# Design review: an antibody Fv against ribosomal protein L22 like 1

The starting design is an antibody Fv that meets ribosomal protein L22 like 1, from Boreoeutheria, through all three VH CDRs, CDR-L1 and CDR-L3.

Target: MAPQKDKKPKKSTWKFNLDFTHPIEDGIFDSGNFEQFLREKVKVNGKTGNLGNVVHIECFKNKITVVSEKQFSKRYLKYLTKKYLKKNNLRDWLRVVASDKETYELRYFQISQDEDGSESED

Starting design: VH: EVQLVESGGGLVQPGGSLRLSCAASGFTLSSYVIHWVRQAPGKGLEWVASILSSRGSTYYADSVKGRFTISADTSKNTAYLQMNSLRAEDTAVYYCARQRPPGGRRKLLRWDYWGQGTLVTVSS VL: DIQMTQSPSSLSASVGDRVTITCRASQSILKLLAWYQQKPGKAPKLLIYSADNLESGVPSRFSGSRSGTDFTLTISSLQPEDFATYYCQQNKNVGGPATFGQGTKVEIK

Here is the predicted structure of the unmutated complex.
């Protein structure tokens, strides 16, 4: 008898990344502070501060990865990241940009480069 | 050569107003953060206000919030500090300084050029 | 608000001495600390940015270091022209609030 009802798919898992390579290298982004912020602000069952085994947050070098066993949108990560940037007065310098379907990146706003009165940049 | 030149200081009575100017040359003002910093006679440095005109962003110290307004005219390459409701404790030499923003080819954060200051005296 | 506690408030030293000035931040500012020299009647001059980067044209006897929230400016061999007041400055909120230490007056002799 062919499988009529395959009711044993793996539990859905949502995985998203935030890349902050350049802000970290420039010394203006605190990845440990951001990781703690995420642990405190991510809601599970409408309640913050209790990730349990449902949400895993890993910070490695210049990236944070969030893996969730419950519904977790990429936009929710963007929302939390923007909230963090506002709290830390980084909104004038950094924006949250999608770099692929699972990843956001922190990019600087483009401000004209000025080399002590030189305008020769292309 | 990069220069910042402050002007507009002088003697004013309490409750009066002054407008300070910070004329920039040798660089494009809107590519930098411009700060006002003051130093009362015999005292240390106190940050007052900042502007990033390319983003329309302004920041103020609590001691001046509501009384002082920072602005810029990019066509004149000049920043301004409008000081209203002046008090004796606002007496200071007022400096302007520039700060390189983060990112781009110049990733370093530093306040690399300062003007020579303009004196504001608030006295009856 | 981020408080910067600078010490000592003044010191006397001889030419050739090693001089150390410290600043402590009330919370983490990463490495976003600068050191300035100010001589009487003059504007502050940038010496060190981002805790340990020497500004161009500043003599190599000046150096900066960081240990957590403790920051140090060192003059390895004091020269007569180093008589000045020195300030640390935090700028964690780039383009926003900055806080200066109280200053350290360095007197020669």
């Amino acid at each position: 008898m062919a499988p009529q009802k395959d009711k044993k798919p793996k539990k859905s898992t949502w995985k998203f990344n935030l890349d902050f390579t350049h802000p970290i290298e420039d010394g203006i982004f605190d990845s440990g502070n951001f990781e703690q912020f995420l642990r405190e602000k991510v809601k599970v069952n409408g309640k913050t501060g209790n990730l349990g085994n449902v949400v895993h947050i890993e910070c490695f070098k210049n990236k944070i990865t969030v893996v969730s066993e419950k519904q977790f949108s990429k936009r929710y990560l963007k929302y939390l990241t923007k909230k963090y940037l506002k709290k830390n007065n980084l909104r004038d310098w950094l924006r949250v940009v999608a770099s692929d379907k699972e990843t956001y990146e922190l990019r600087y706003f483009q401000i004209s480069q000025d080399e002590d009165g030189s305008e020769s940049e292309d | 050569e990069v220069q910042l030149v402050e002007s507009g200081g002088g003697l004013v009575q309490p409750g009066g107003s002054l407008r300070l100017s910070c004329a920039a040359s040798g660089f494009t003002l809107s590519s930098y953060v411009i700060h006002w910093v003051r130093q009362a006679p015999g005292k240390g440095l106190e940050w007052v206000a900042s502007i990033l005109s390319s983003r329309g962003s302004t920041y103020y110290a609590d001691s001046v919030k509501g009384r002082f307004t920072i602005s810029a005219d990019t066509s004149k390459n000049t920043a301004y500090l409008q000081m209203n409701s002046l008090r004796a404790e606002d007496t200071a030499v007022y400096y302007c300084a520039r700060q390189r923003p983060p990112g781009g080819r110049r990733k370093l954060l530093r306040w690399d050029y300062w003007g020579q200051g303009t004196l504001v005296t608030v006295s009856s | 608000d981020i408080q910067m506690t600078q010490s000592p408030s003044s010191l006397s030293a001889s030419v050739g001495d090693r001089v150390t000035i410290t600043c402590r931040a009330s919370q983490s500012i990463l490495k976003l600390l600068a050191w300035y020299q100010q001589k009487p009647g003059k504007a502050p001059k940038l010496l060190i940015y981002s805790a340990d980067n020497l500004e161009s044209g500043v003599p190599s006897r000046f150096s900066g270091s960081r240990s957590g929230t403790d920051f140090t400016l060192t003059i390895s061999s004091l020269q007569p022209e180093d008589f000045a007041t020195y300030y640390c400055q935090q700028n964690k909120n780039v383009g926003g609030p900055a806080t200066f230490g109280q200053g350290t007056k360095v007197e020669i002799k």

Every structure and outcome here comes from prediction, with no affinity measured. Numbering is sequential along each chain; binder residues carry VH or VL, and all others are the target's.

Target Trp93 is surrounded by VH Val33, Leu52, Pro101 and Pro102, and VL Val94. Target Ile28 lies against VH Pro102 and Leu109, and VL Leu30 and Leu32. Around this hydrophobic centre, VH Ser57 and Tyr59 hydrogen-bond to target Asp92, while basic CDR-H3 residues meet target Asp26, Asp116 and Glu121. Each variant is compared with the baseline, the best design so far.

## 1. VH K107R and VL K92R

With VH K107R and VL K92R, the variant is predicted to bind better and becomes the baseline. VH Arg107, in CDR-H3, keeps the lysine's contact with target Asp26 and adds a hydrogen bond to His22. VL Arg92, in CDR-L3, grazes target Ile28 and Asn88, where lysine had no lasting contact. Arginine's reach and extra hydrogen-bond donors may outweigh the packing lost at target Glu121 and Gly27, though neither replacement is tested alone.

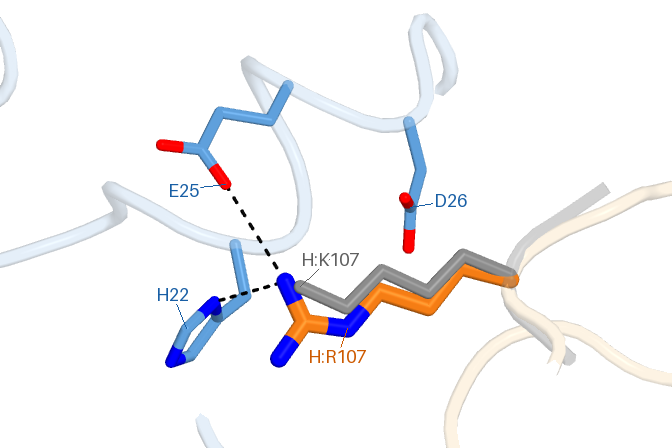
VH K107R with target His22, Glu25 and Asp26, showing the old side chain in gray, the new in orange and target residues in blue. Only one of the repeated predictions is pictured each time, with dashes for its possible hydrogen bonds; the text goes by what most predictions agree on, which may be fewer bonds.

## 2. VH D112Y and VL N93Y

Combining VH D112Y with VL N93Y is predicted to be neutral, so the baseline stays. VL Tyr93 covers target Asn88 and Asn89, where asparagine met only the latter. VH position 112, in CDR-H3, stays off the target. Hydrogen bonds also appear elsewhere, so added contacts alone do not ensure a gain.

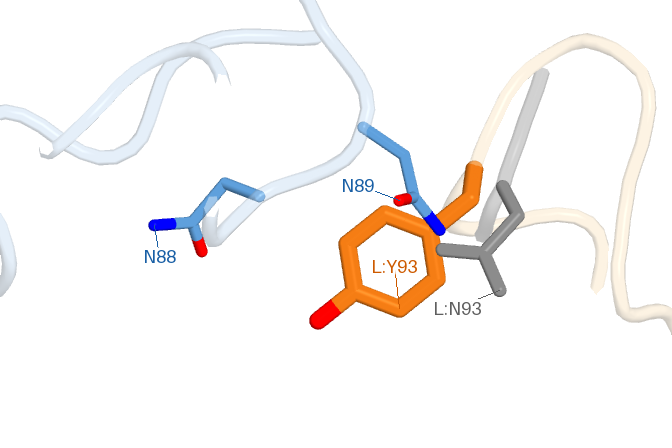
VL N93Y beside target Asn88 and Asn89.

## 3. VH P102I, VH R106K and VL N93H

Predicted binding is much weaker with VH P102I, VH R106K and VL N93H, and all are dropped. VH Pro102 nestles against target Ile28, Trp93 and Tyr108; isoleucine, in a shifted pose, only brushes Phe109. VH Lys106 loses arginine's hydrogen bond to the target Glu119 backbone, while VL His93 gains one to the Asn88 backbone. Losing the central packing is a plausible cause.

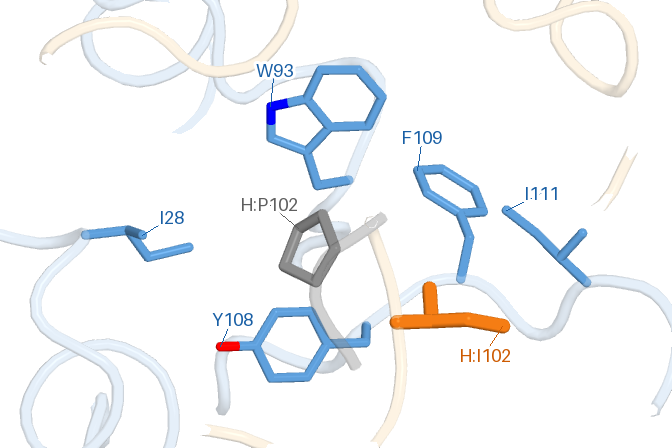
VH P102I with target Ile28, Trp93, Tyr108, Phe109 and Ile111.

## 4. VH L109N and VL L30Q

The variant carrying VH L109N and VL L30Q is predicted to bind far worse and is set aside. Both leucines rested on target Ile28. As the pose moves, VH Asn109 disengages and VL Gln30, in CDR-L1, keeps only target Asp30, losing Phe29 too. Polar amides probably make poor partners for this nonpolar patch.

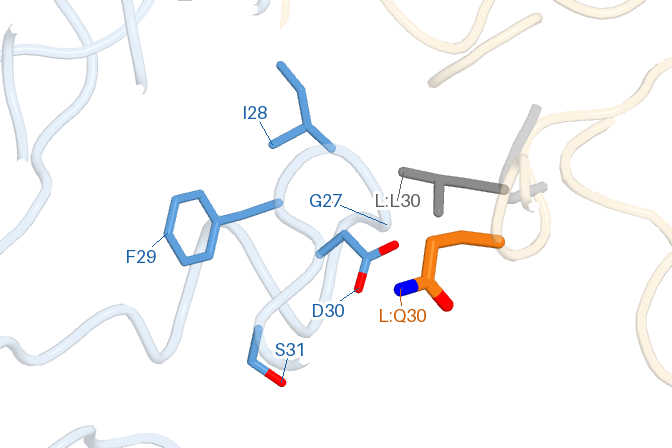
VL L30Q beside the target stretch from Gly27 to Ser31.

## 5. VH Y32D and VL G95L

Together, VH Y32D and VL G95L are predicted to be strongly deleterious; neither is kept. VH position 32, in CDR-H1, holds no stable contact either way. VL Leu95 presses on target Asp92 and Trp93, where glycine only skimmed Trp93, but neighbouring VL Val94 loses its backbone hydrogen bond to that tryptophan. The added bulk may distort CDR-L3.

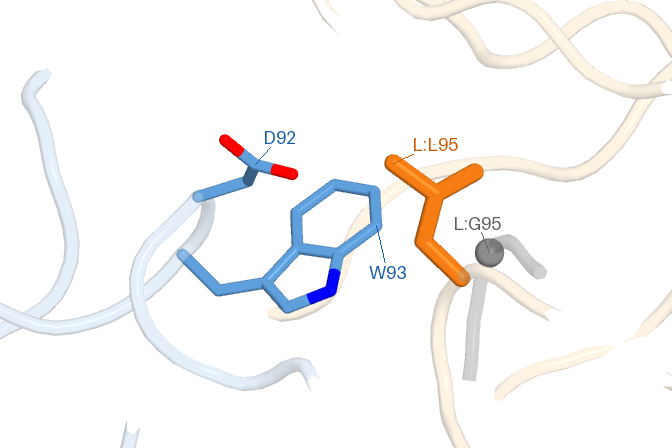
VL G95L near target Asp92 and Trp93, with the old binder laid onto the new pose.

## 6. VH Y32N and VH R110H

VH Y32N with VH R110H is predicted to bind more weakly, leaving the baseline in place. Neither position engages the target consistently before or after, so the contacts do not explain the decline.

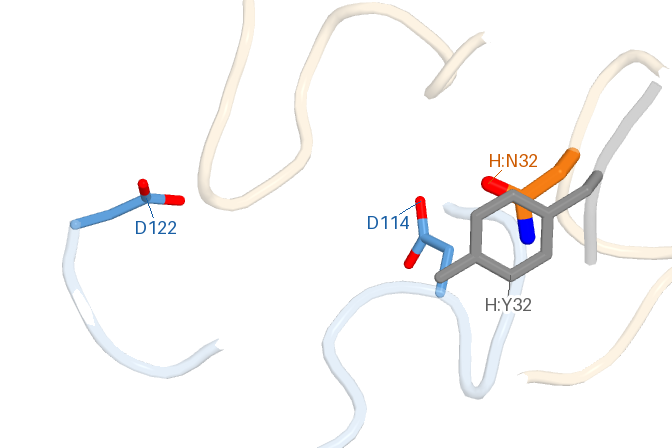
VH Y32N with target Asp114 and Asp122.

## 7. VH G26D, VH P102G and VH Y113F

The replacements VH G26D, P102G and Y113F make predicted binding much weaker and are discarded. VH Gly102 retains just a glancing contact with target Tyr108, and the pose changes. VH Asp26 comes to the edge of like-charged target Glu115, while VH position 113 remains out of contact. Glycine lacks both proline's packing surface and its rigidity, and either could matter.

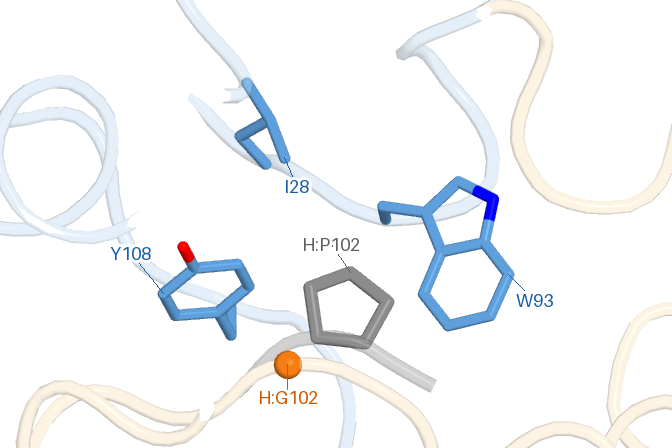
VH P102G with target Ile28, Trp93 and Tyr108.

## 8. VH L109I and VL N93Y

Pairing VH L109I with VL N93Y gives a variant predicted to bind more tightly, and both carry forward. VH Ile109 preserves leucine's hydrophobic contact with target Ile28, and VL Tyr93 again adds Asn88 to Asn89. The pose adjusts, with VH Arg100 forming a salt bridge to target Asp116. Since the tyrosine belonged to a neutral pair in variant 2, isoleucine's different branching may contribute, but it is not isolated.

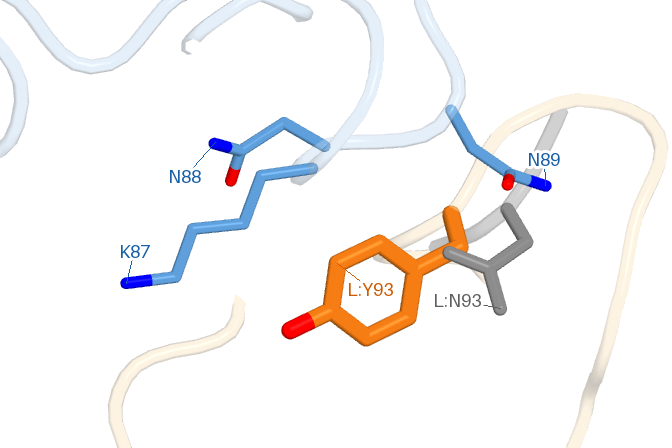
VL N93Y with target Lys87, Asn88 and Asn89.

## 9. VH G104L and VH R110L

With VH G104L and R110L, the Fv is predicted to bind much worse, so the baseline holds. VH Leu104 loses glycine's faint contacts with target Asp26 and Tyr108, and VH position 110 still has no regular partner. The VH Arg100 salt bridge disappears, as does VL Val94 packing on target Ile28, suggesting an indirect effect through loop shape or charge.

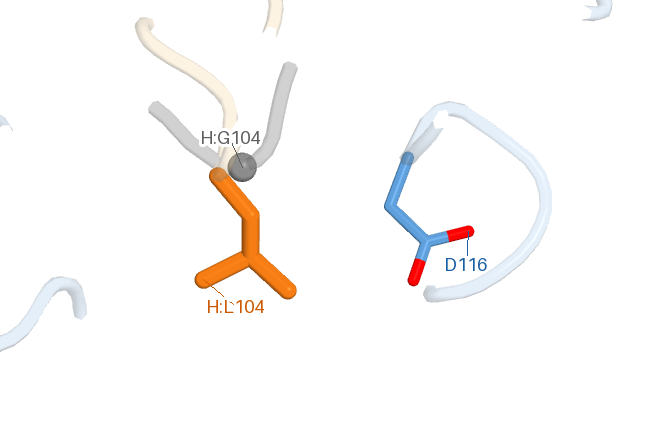
VH G104L with target Asp116.

## 10. VH R98T and VH P102I

VH R98T plus VH P102I is predicted to be highly deleterious and is not adopted. This time isoleucine keeps proline's packing partners. However, VH Thr98 gives up arginine's salt bridge to target Asp116, and VH Arg100 loses its own. Despite a new bridge from VH Arg106 to target Glu119, the lost charge pairing may be costly, as may removing proline's backbone constraint.

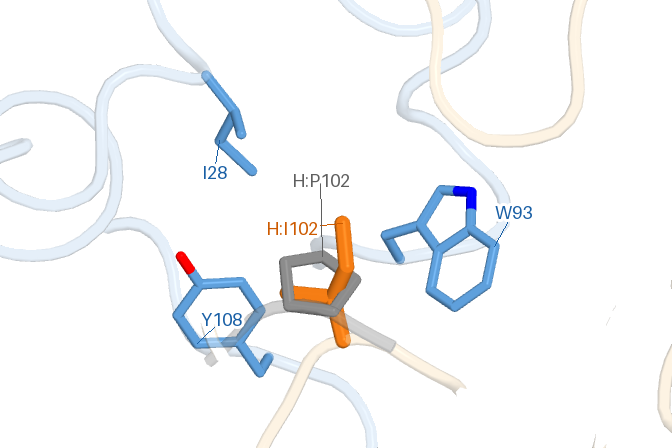
VH P102I beside target Ile28, Trp93 and Tyr108.

## 11. VH R105K and VH R110A

After VH R105K and R110A, predicted binding is far weaker, and the baseline is unchanged. VH position 105 merely trades a light touch on target Glu119 for one on Ser118, and VH position 110 remains unengaged. These contacts explain little, although the pose shifts and VH Arg100 and VL Val94 suffer the same losses as in variant 9.

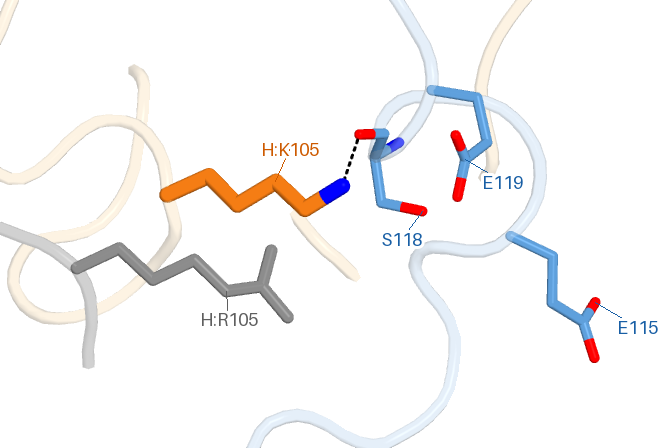
VH R105K with target Glu115, Ser118 and Glu119.

## 12. VH R110F, VL L30P and VL R92H

A variant with VH R110F, VL L30P and VL R92H is predicted to bind much more weakly and goes no further. In an altered pose, VL Pro30 meets target Gly27 in place of Ile28 and Asp30. VL His92 loses arginine's hydrogen bond to target Asn88, and VH position 110 again finds no partner. The shorter VL side chains may lack the necessary reach.

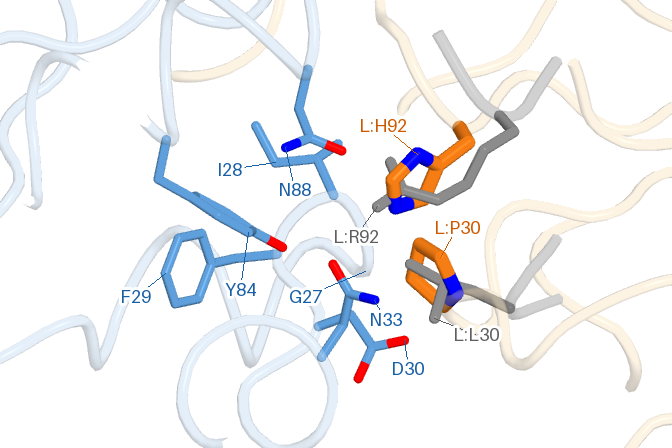
VL L30P and R92H with target residues including Gly27, Ile28, Asp30 and Asn88.

## 13. VH L108R and VH I109L

VH L108R and the reversion VH I109L are predicted to be deleterious together and are left out. VH Arg108 exchanges leucine's marginal contact with target Asp26 for a salt bridge to Glu121. VH Leu109 still meets target Ile28, but VL Val94 no longer does. This fits a preference for isoleucine, though the arginine could also be responsible.

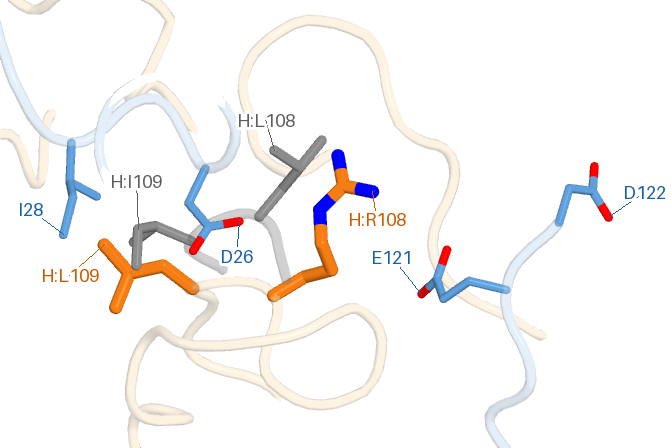
VH L108R and I109L with target Asp26, Ile28, Glu121 and Asp122.

## 14. VH F27Y, VH Y59Q and VH D112Y

With VH F27Y, Y59Q and D112Y, predicted binding is stronger, and all three enter the baseline. VH Gln59, in CDR-H2, hydrogen-bonds to target Asn89, replacing tyrosine's packing there and its bond to Asp92. The VL Val94 backbone also bonds to Asn89. VH Tyr27 loses a slight contact with target Asp116, and the VH Arg100 salt bridge goes. VH Tyr112 now brushes target Asp122; removing a negative charge near that acidic tail may help, although this replacement brought no net gain in variant 2.

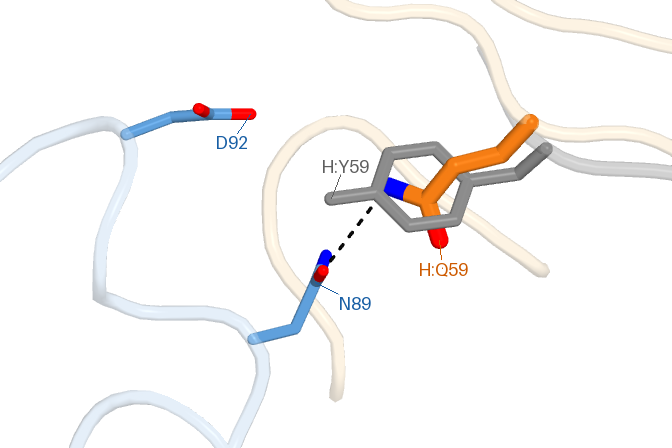
VH Y59Q with target Asn89 and Asp92.

## The resulting design and what the target favors

Variant 14 is the best overall and is predicted to bind far better than the start. It carries VH F27Y, Y59Q, K107R, L109I and D112Y, with VL K92R and N93Y.

Final design: VH: EVQLVESGGGLVQPGGSLRLSCAASGYTLSSYVIHWVRQAPGKGLEWVASILSSRGSTQYADSVKGRFTISADTSKNTAYLQMNSLRAEDTAVYYCARQRPPGGRRRLIRWYYWGQGTLVTVSS VL: DIQMTQSPSSLSASVGDRVTITCRASQSILKLLAWYQQKPGKAPKLLIYSADNLESGVPSRFSGSRSGTDFTLTISSLQPEDFATYYCQQNRYVGGPATFGQGTKVEIK

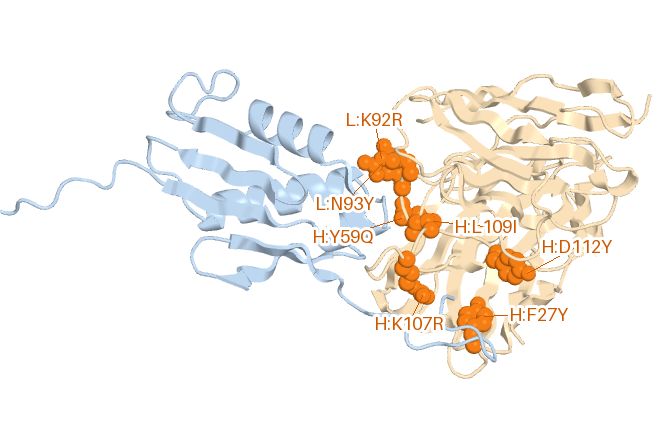
The final complex, with the target pale blue, the binder pale orange and side chains differing from the start as orange spheres.

The predictions favor nonpolar cover for target Trp93 and Ile28. VH Val33, Leu52 and Pro101 serve the former; VH Ile109 and VL Leu30 and Leu32 serve the latter; VH Pro102 and VL Val94 span both. At target Asn88 and Asn89, they favor hydrogen bonding from VH Gln59 and VL Arg92, alongside aromatic VL Tyr93.

Acidic target residues suit arginines and backbone donors. In the final model, VH Arg55 pairs with target Asp92, VH Arg98 and Arg110 pair with target Asp122, and the CDR-H3 backbone bonds to target Glu25 and Asp26.

The predictions argue against polar replacements for the side chains covering target Ile28, bulk at VH Gly104 or VL Gly95, and replacing VH Arg98, Pro102 or Arg110. Every variant lacking VH Arg110 fares worse, even though it has no steady contact in those baselines. Because replacements always come in groups, each preference remains an inference.